# Nanobody designs against a bacterial DUF4387 domain-containing protein

The target is a DUF4387 domain-containing protein from Bacteria.

Target sequence: MDKKMVKLKDIAKVIRSKNAGPFELTFDVIFKTKEDYEKVKSCGAINRELVAKLYGIEPEKILNFVFFDAANAFKFTIPRMRPQGSVGEIDMHGAQQYVPLFDIEIPL

Starting nanobody, numbered sequentially along the chain like the target: EVQLVESGGGLVQAGESLRLSCAASGSTSGIKMMGWYRQPPGKQREGVAAITSSGYTMYAESVKGRFAISKANAKNTVYLQMNSLRPEDTAVYYCKVRDGEDHYWGQGTQVTVSS

A model of the two together, with the target as the first chain:
Amino acid sequence: MDKKMVKLKDIAKVIRSKNAGPFELTFDVIFKTKEDYEKVKSCGAINRELVAKLYGIEPEKILNFVFFDAANAFKFTIPRMRPQGSVGEIDMHGAQQYVPLFDIEIPL
Amino acid sequence: EVQLVESGGGLVQAGESLRLSCAASGSTSGIKMMGWYRQPPGKQREGVAAITSSGYTMYAESVKGRFAISKANAKNTVYLQMNSLRPEDTAVYYCKVRDGEDHYWGQGTQVTVSS
Repeated sequence: MDKKMVKLKDIAKVIRSKNAGPFELTFDVIFKTKEDYEKVKSCGAINRELVAKLYGIEPEKILNFVFFDAANAFKFTIPRMRPQGSVGEIDMHGAQQYVPLFDIEIPL
Repeated sequence: EVQLVESGGGLVQAGESLRLSCAASGSTSGIKMMGWYRQPPGKQREGVAAITSSGYTMYAESVKGRFAISKANAKNTVYLQMNSLRPEDTAVYYCKVRDGEDHYWGQGTQVTVSS
């Protein structure tokens, strides 16, 4: 059987970002079902290298990357490359930085 | 566990400089970022500066151009050079590290800037 590619936004209940203090951005993805969470976790499609590429940073700059089984969620934290409220920042609270995650393709 | 020891605080006059140090010990291999926060009298703790393990530096707007953060990797030590100090810089300064989901704070060092 051919693998089906699905977009993260279609299997996630929540995709959000927020400031974790003045120097950090934290991203949360909560899945609609435990089944999809477990498939995503086990298939390895979401990893540090992918996040690094999406956000234009070296993988070493990822401050935290973790799967939370109890919440059917994964979470990662990166440094804020532009200070909160600086010239050129379009989201002073970090709440809209999650958009690059929407179209991540997961082979299910 | 990570233990943090700050030093270098004190009483100075406006316009003078201080250099703070923070030495990290214990299980330090997972530390990806170290930083300085401060709590002014009667106010909430606020960020001052941070440096990543790769050397990328970040500053609060209120201290840009006056403060400089740096690190000595071999000693797991971060420094905050504070120049052109002002009375509003008066605060307890805390070192902080992040190791995954864990956050470790130092005991704090008092900086008092008189006019």

All structures and binding effects described here are computed predictions, and none is a measurement.

## CDR2 and CDR3 along the target's strands and loops

Design 1 changes the starting nanobody by M58A, Y59I and R98K, and the calculation strongly disfavors it. In the start, M58 of CDR2 rests against target F23 and P79, while Y59 only grazes target F23 and P83. R98 of CDR3 lies along target E24, L63 and T77 and forms a salt bridge with E24. The variant cannot be placed reliably, so its contacts are unknown. Alanine removes most of a hydrophobic side chain, and lysine keeps arginine's charge without its broad guanidinium group. Either could matter. The start remains the incumbent, the best design so far, on which the next changes are made.

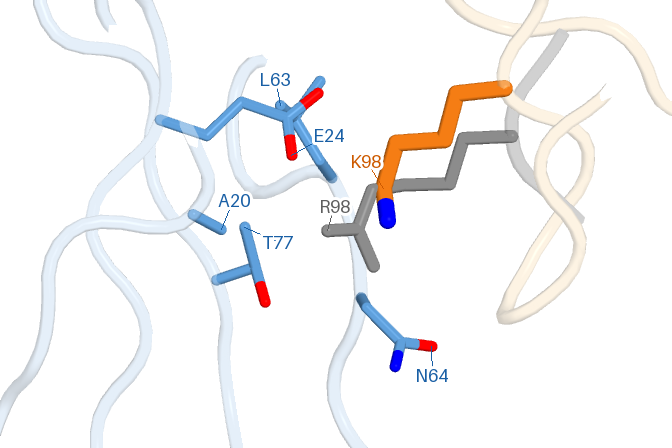
R98K near target E24, L63 and T77, with the old side chain in gray, the new one in orange and target residues in blue. Here and below, any dashes link polar atoms that lie close in one sampled model; the text goes by what most predictions agree on, which may be fewer bonds.

Design 2 combines A50L, Y59I and R98L. It too is strongly disfavored, with no dependable binding geometry. In the incumbent, the small A50 of CDR2 sits against target F23, where leucine may be too bulky. Leucine at binder position 98 also cannot pair with the charge of target E24. Because Y59I appears in both designs so far, it cannot be ruled out as a cause.

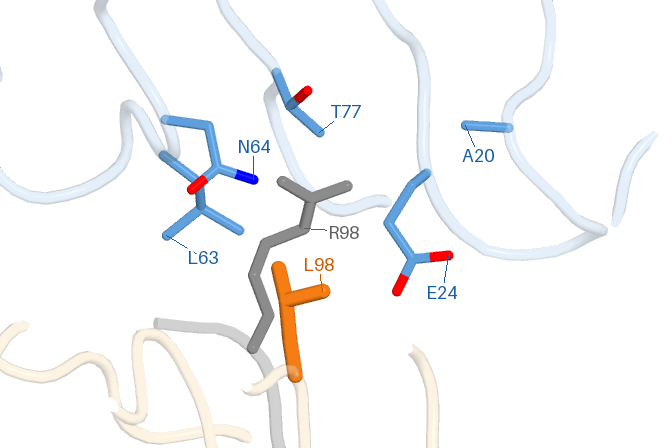
R98L with target A20, E24, L63, N64 and T77.

Design 3 makes the single change G100F in CDR3, which the calculation disfavors. G100 only brushes target L63 and N64, so there might seem to be room to fill, yet with phenylalanine the predicted placement becomes uncertain. The ring may fit this spot poorly, or the loop may miss glycine's flexibility.

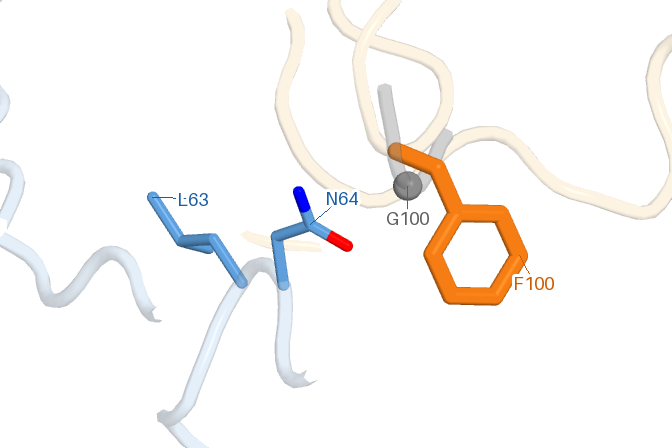
G100F beside target L63 and N64.

Design 4 introduces S54D in CDR2. The calculation favors it, and it becomes the incumbent. Serine has only a glancing contact with target K61, whereas aspartate lies against that lysine and forms a salt bridge with it. The new carboxylate also comes close to target E58 and E60, but the pairing with K61 apparently outweighs the repulsion.

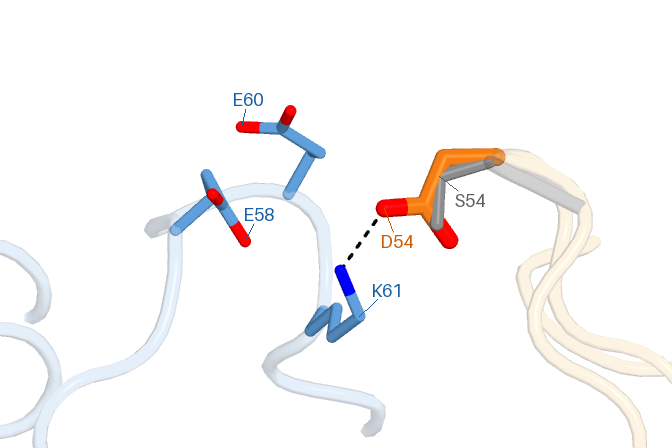
S54D among target E58, E60 and K61.

Design 5 carries R98S alone and is strongly disfavored. Serine keeps no consistent contact with the target, giving up both the salt bridge to E24 and the packing against E24, L63 and T77. Nearby, binder E101 loses its hydrogen bond and packing with target N64. This design isolates R98 as important to predicted binding, probably for both its charge and its reach. Losing it may also have hurt designs 1 and 2.

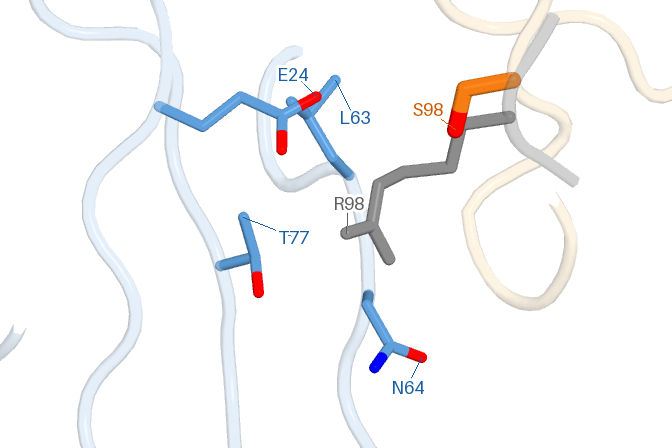
R98S with target E24, L63, N64 and T77.

## CDR1 and the surrounding loop positions

Design 6 brings together M33L, Y59F and D102S. Favored by the calculation, it takes over as the incumbent. L33 in CDR1 meets target E24 and L63 just as methionine does, F59 still only skims target F23, and position 102 in CDR3 has no lasting target contact before or after. The contacts do not explain the gain, and no one change can be credited.

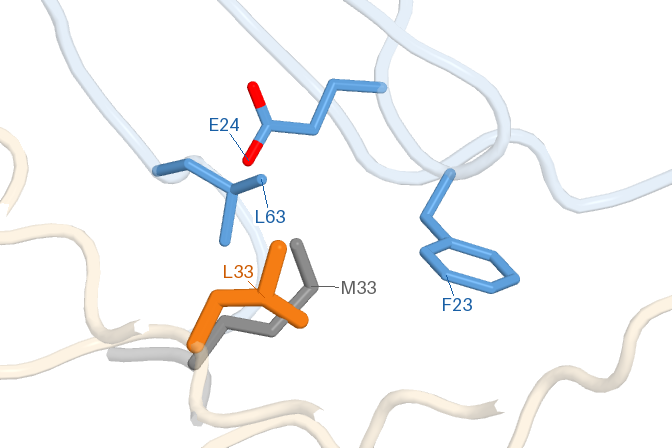
M33L beside target F23, E24 and L63.

Design 7 makes the CDR3 change D99T, and the calculation is indifferent to it, so D99 stays. Neither side chain engages the target consistently. The hydrogen bond from binder Y56 to the backbone of target M81 disappears without an evident cost, which suggests that this bond is dispensable.

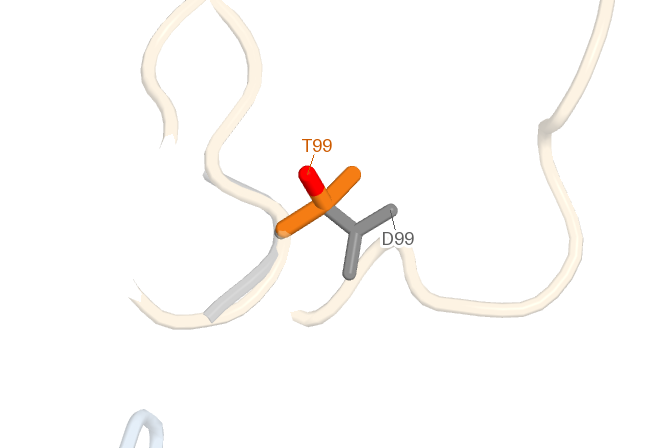
D99T, with no target residue close enough to be drawn.

Design 8 combines K32R, L33W and M58D, a set the calculation strongly disfavors. In the incumbent, K32 and L33 of CDR1 both lean on target L63, and M58 covers target F23 and P79. No reliable complex emerges for the variant. Tryptophan could crowd the CDR1 contact, and aspartate would put a charge against a nonpolar patch, but these effects cannot be separated from each other or from K32R.

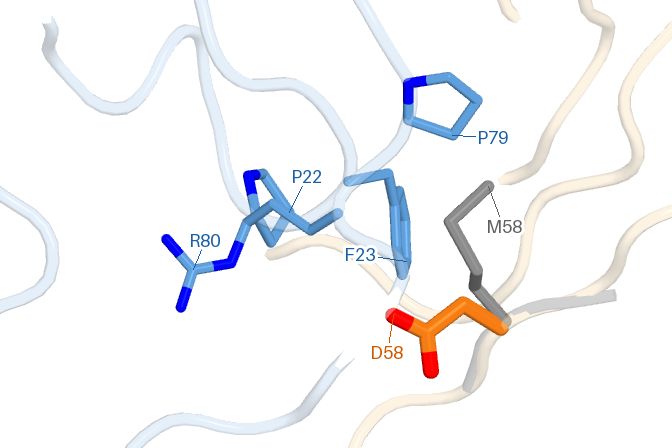
M58D with target P22, F23, P79 and R80, the variant laid onto the earlier design's pose.

With L33I, D54E and Y56L, design 9 is strongly disfavored. I33 keeps the contacts with target E24 and L63. E54 retains the negative charge but loses the salt bridge to target K61 and touches only target E60. L56 meets target P79 in place of the tyrosine's contacts with target K61 and M81. Binder T52 also leaves target P79, and binder R98 and E101 lose their packing against target L63 and N64, respectively. The loss of CDR2's hold on K61 is a plausible cause, though no change is isolated.

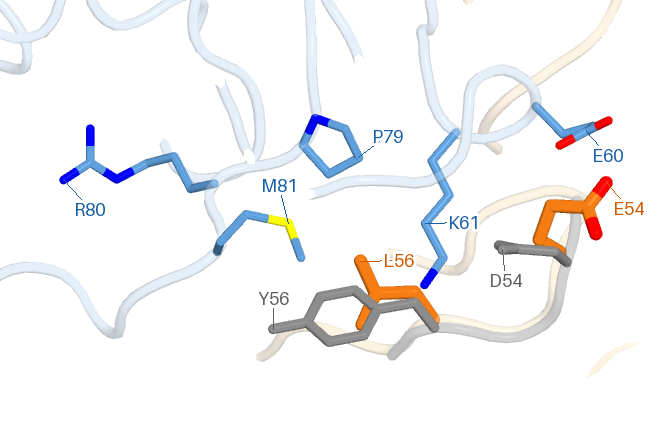
Y56L and D54E with target E60, K61, P79, R80 and M81.

Design 10 carries K32Y, L33M and F59Y. The calculation strongly disfavors it and finds no trustworthy placement. M33 and Y59 restore starting residues that are compatible with a modelled complex, so suspicion falls mainly on K32Y. It replaces a flexible, charged side chain against target L63 with a rigid ring. The two reversions may also give back some of the gain from design 6.

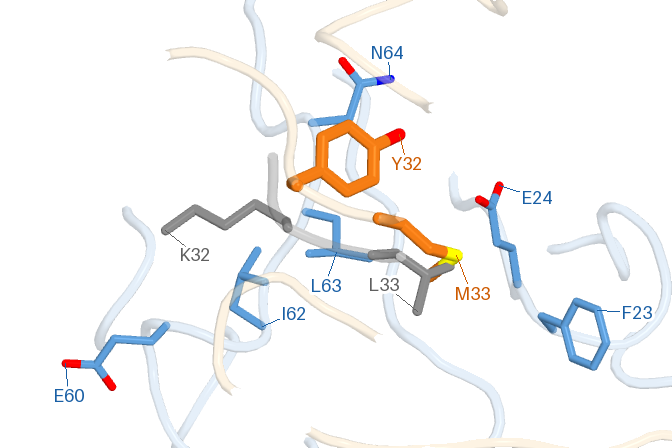
K32Y and L33M near target F23, E24, I62 and L63.

## The polar contacts of CDR2 and CDR3

Design 11 consists of D54G, K96R and E101G, and it comes out strongly disfavored. In CDR3, R96 gains a salt bridge to target E24, which lysine hardly reaches, while binder R98 stops packing against that glutamate. G54 gives up the salt bridge to target K61. G101 only brushes target N64, whereas E101 hydrogen-bonds to it, lies against target F68 and pairs with target K75. The new ion pair apparently cannot make up for what the glycines remove.

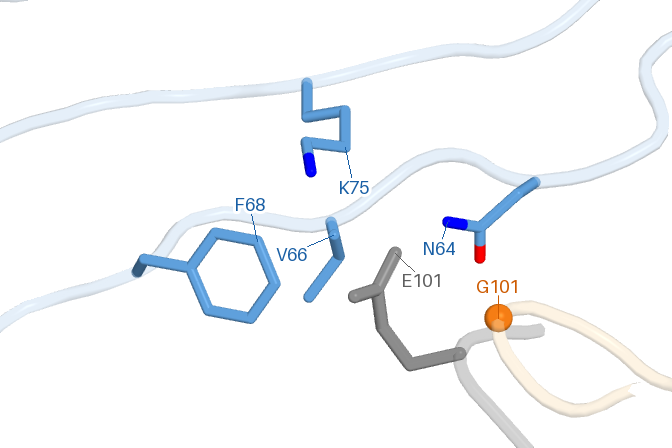
E101G with target N64, V66, F68 and K75.

Design 12 changes CDR2 by A50D, S53M and Y56L. It is strongly disfavored, and its position on the target is unresolved. A50D would place a carboxylate against the ring of target F23, probably at a cost in lost hydration. Y56L again removes the aromatic side chain that spans target K61 and M81. S53 is only marginally in contact with target E60, and the effect of methionine there is unknown.

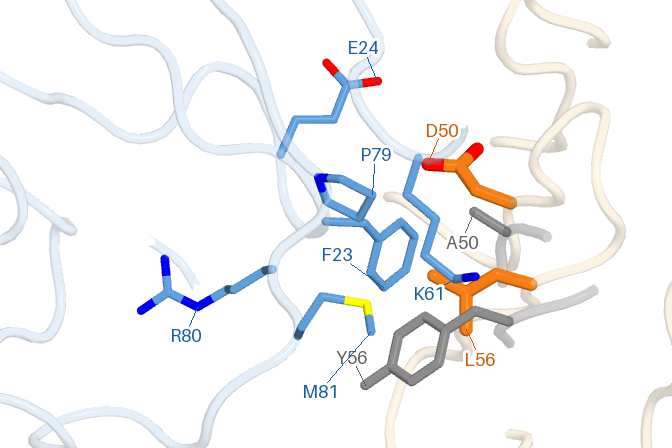
Y56L and A50D near target F23, K61, P79 and M81.

Design 13 introduces T52V, T57P and G100E. The calculation favors this combination, making it the new incumbent. V52 keeps threonine's contact with target P79 and adds one with target K61, while position 57 stays clear of the target. E100 forms a salt bridge with target R48 and rests against target N64, where glycine offers almost nothing.

The interface also shifts elsewhere. Binder K32 gains hydrogen bonds to the backbone of target E60 and I62. Binder R98 loses its packing against target E24 and T77 but keeps its salt bridge, and binder E101 loses its hydrogen bond to target N64. The new pairing with R48 is an attractive explanation, although the three changes share the result.

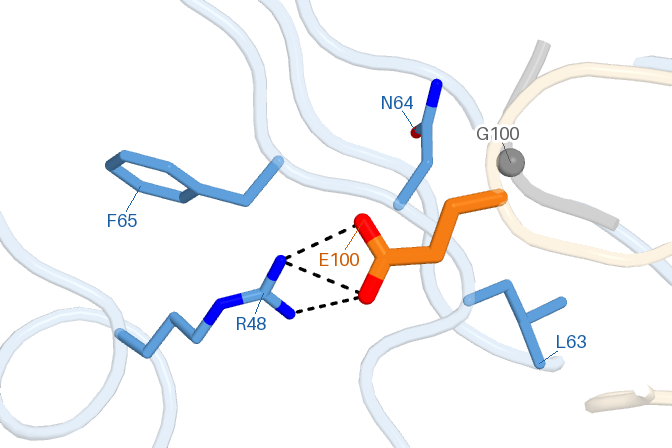
G100E with target R48, L63, N64 and F65.

## CDR3 at target R48 and CDR2 at target K61 and F23

Design 14 applies D54K, Y56R and E100I. The calculation strongly disfavors it and yields no credible arrangement of the complex. The changes remove the acidic partners of target K61 and R48, and they put positive charges at binder positions 54 and 56, both beside K61. Lost attraction and added repulsion probably act together.

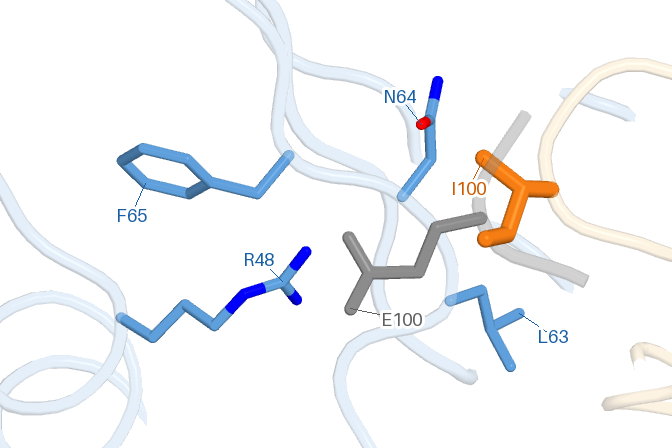
E100I with target R48, L63, N64 and F65.

Design 15, with A50V, F59Y and E100W, is also strongly disfavored. V50 still meets target F23, and Y59 remains at its fringe. W100 spreads across target R48, L63, N64 and F65 but cannot form the salt bridge. Binder K32 loses its backbone hydrogen bonds, L33 leaves target E24, and D54 approaches the like charge of target E58. Binder K96 gains a salt bridge with target E24, and R98 regains target T77, without rescuing the design. Broader contact at position 100 does not appear to replace the polar interactions lost.

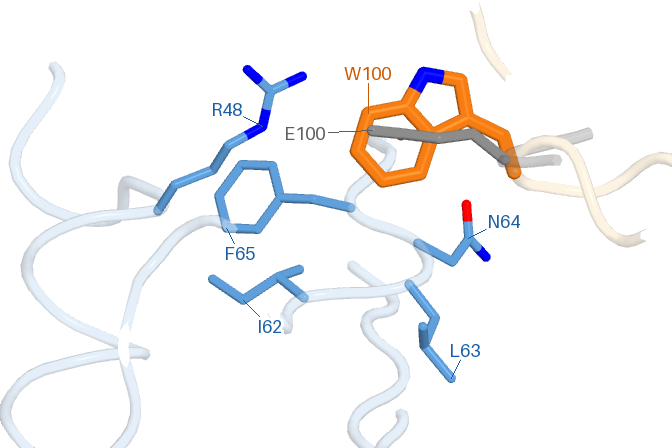
W100 from the E100W change, with target R48, I62, L63, N64 and F65.

For design 16 the changes are K32L, R98H and E100Y, and the calculation strongly disfavors them. The variant has no well-defined binding mode. Leucine cannot donate K32's hydrogen bonds to the backbone of target E60 and I62. Histidine is shorter than arginine and mostly neutral, making it a poor partner for target E24, and tyrosine offers no charge to target R48. Any of these losses could contribute.

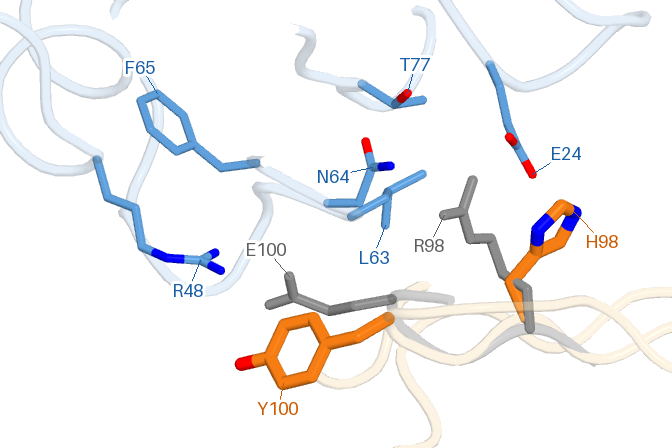
E100Y and R98H near target E24, R48, L63 and N64, the variant laid onto the earlier design's pose.

Design 17 restores three starting residues through L33M, D54S and E100G. It is strongly disfavored against the incumbent. S54 and G100 return to faint contacts, so the salt bridges with target K61 and R48 vanish, and binder K32 loses its backbone hydrogen bonds. M33 adds a contact with target F23, binder R98 again lies against target E24, and binder E101 recovers its bond to target N64. These gains fall short, consistent with the acidic residues mattering more.

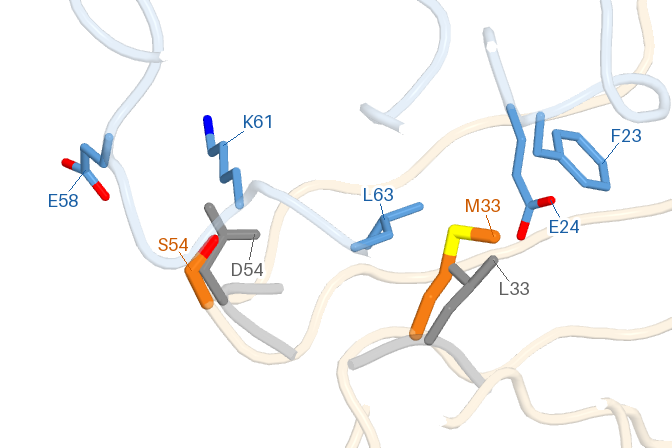
L33M and D54S near target F23, E24, K61 and L63.

Design 18 makes the single change M58L, which the calculation neither favors nor disfavors, and M58 is retained. Leucine keeps the contact with target F23 and drops the one with target P79. Hydrophobic cover of F23 may therefore be the more important job of this position.

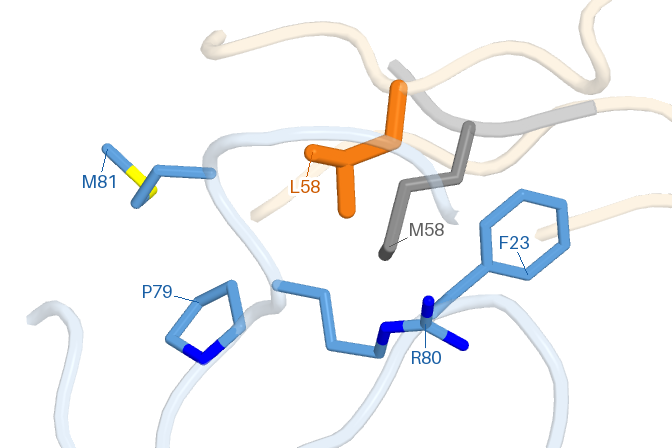
M58L with target F23, P79, R80 and M81.

Design 19 shortens one side chain with E100D, and the calculation strongly disfavors it. D100 makes a backbone hydrogen bond with target N64 but no longer pairs with target R48. Binder K32 loses its bond to the backbone of target E60 and comes near the positive R48, while binder D54 nears the negative target E58. Since the charge at position 100 is unchanged, glutamate's extra methylene group seems necessary to reach R48 while the other loops stay in place.

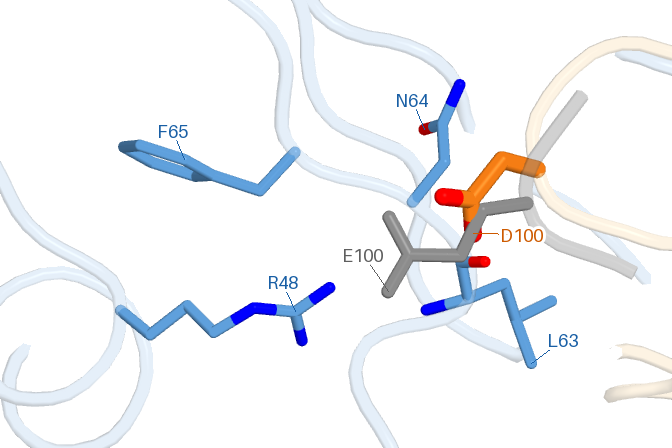
E100D with target R48, L63, N64 and F65.

## The interface as a whole

Design 13 is the best overall. It carries M33L, T52V, S54D, T57P, Y59F, G100E and D102S. The calculation strongly favors it over the start and predicts its interface with confidence.

Final sequence: EVQLVESGGGLVQAGESLRLSCAASGSTSGIKLMGWYRQPPGKQREGVAAIVSDGYPMFAESVKGRFAISKANAKNTVYLQMNSLRPEDTAVYYCKVRDEESHYWGQGTQVTVSS

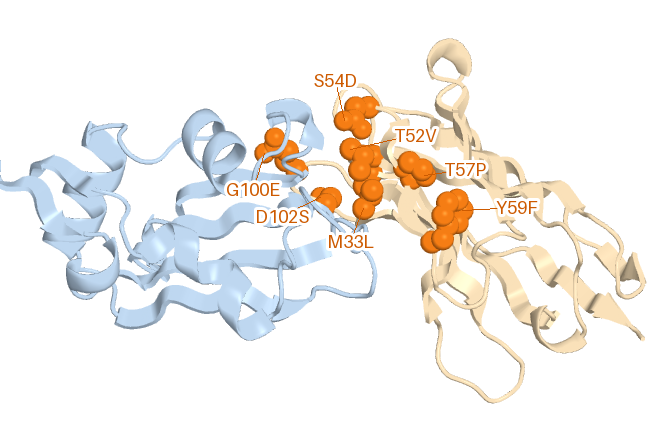
The whole final complex, with the target in pale blue, the binder in pale orange and the side chains that differ from the start as orange spheres.

The predictions favor a binder that matches the target's separate charges with side chains of suitable length: R98 for target E24, D54 for target K61 and E100 for target R48. Each has support from a design that changes that position alone. Binder K32 adds hydrogen bonds to the backbone of target E60 and I62, and these weaken or vanish in the modelled complexes that replace E100.

Around these polar contacts, the predictions favor close packing by side chains of modest size. Binder L33 meets target E24 and L63, and V52 meets target K61 and P79. Target F23 is covered by binder A50, framework Y37 and either methionine or leucine at position 58. Binder Y56 supplies an aromatic surface against target K61 and M81, though it is only ever replaced alongside other changes. Binder position 99 tolerates threonine.

The clearest things to avoid are truncating R98, shortening E100 and putting phenylalanine in its position. Designs with several changes also argue, less directly, against acidic residues facing target F23, positive charges beside target K61 and large aromatic rings at binder positions 32 and 33. On this target, the calculation favors a well-placed charge over added bulk.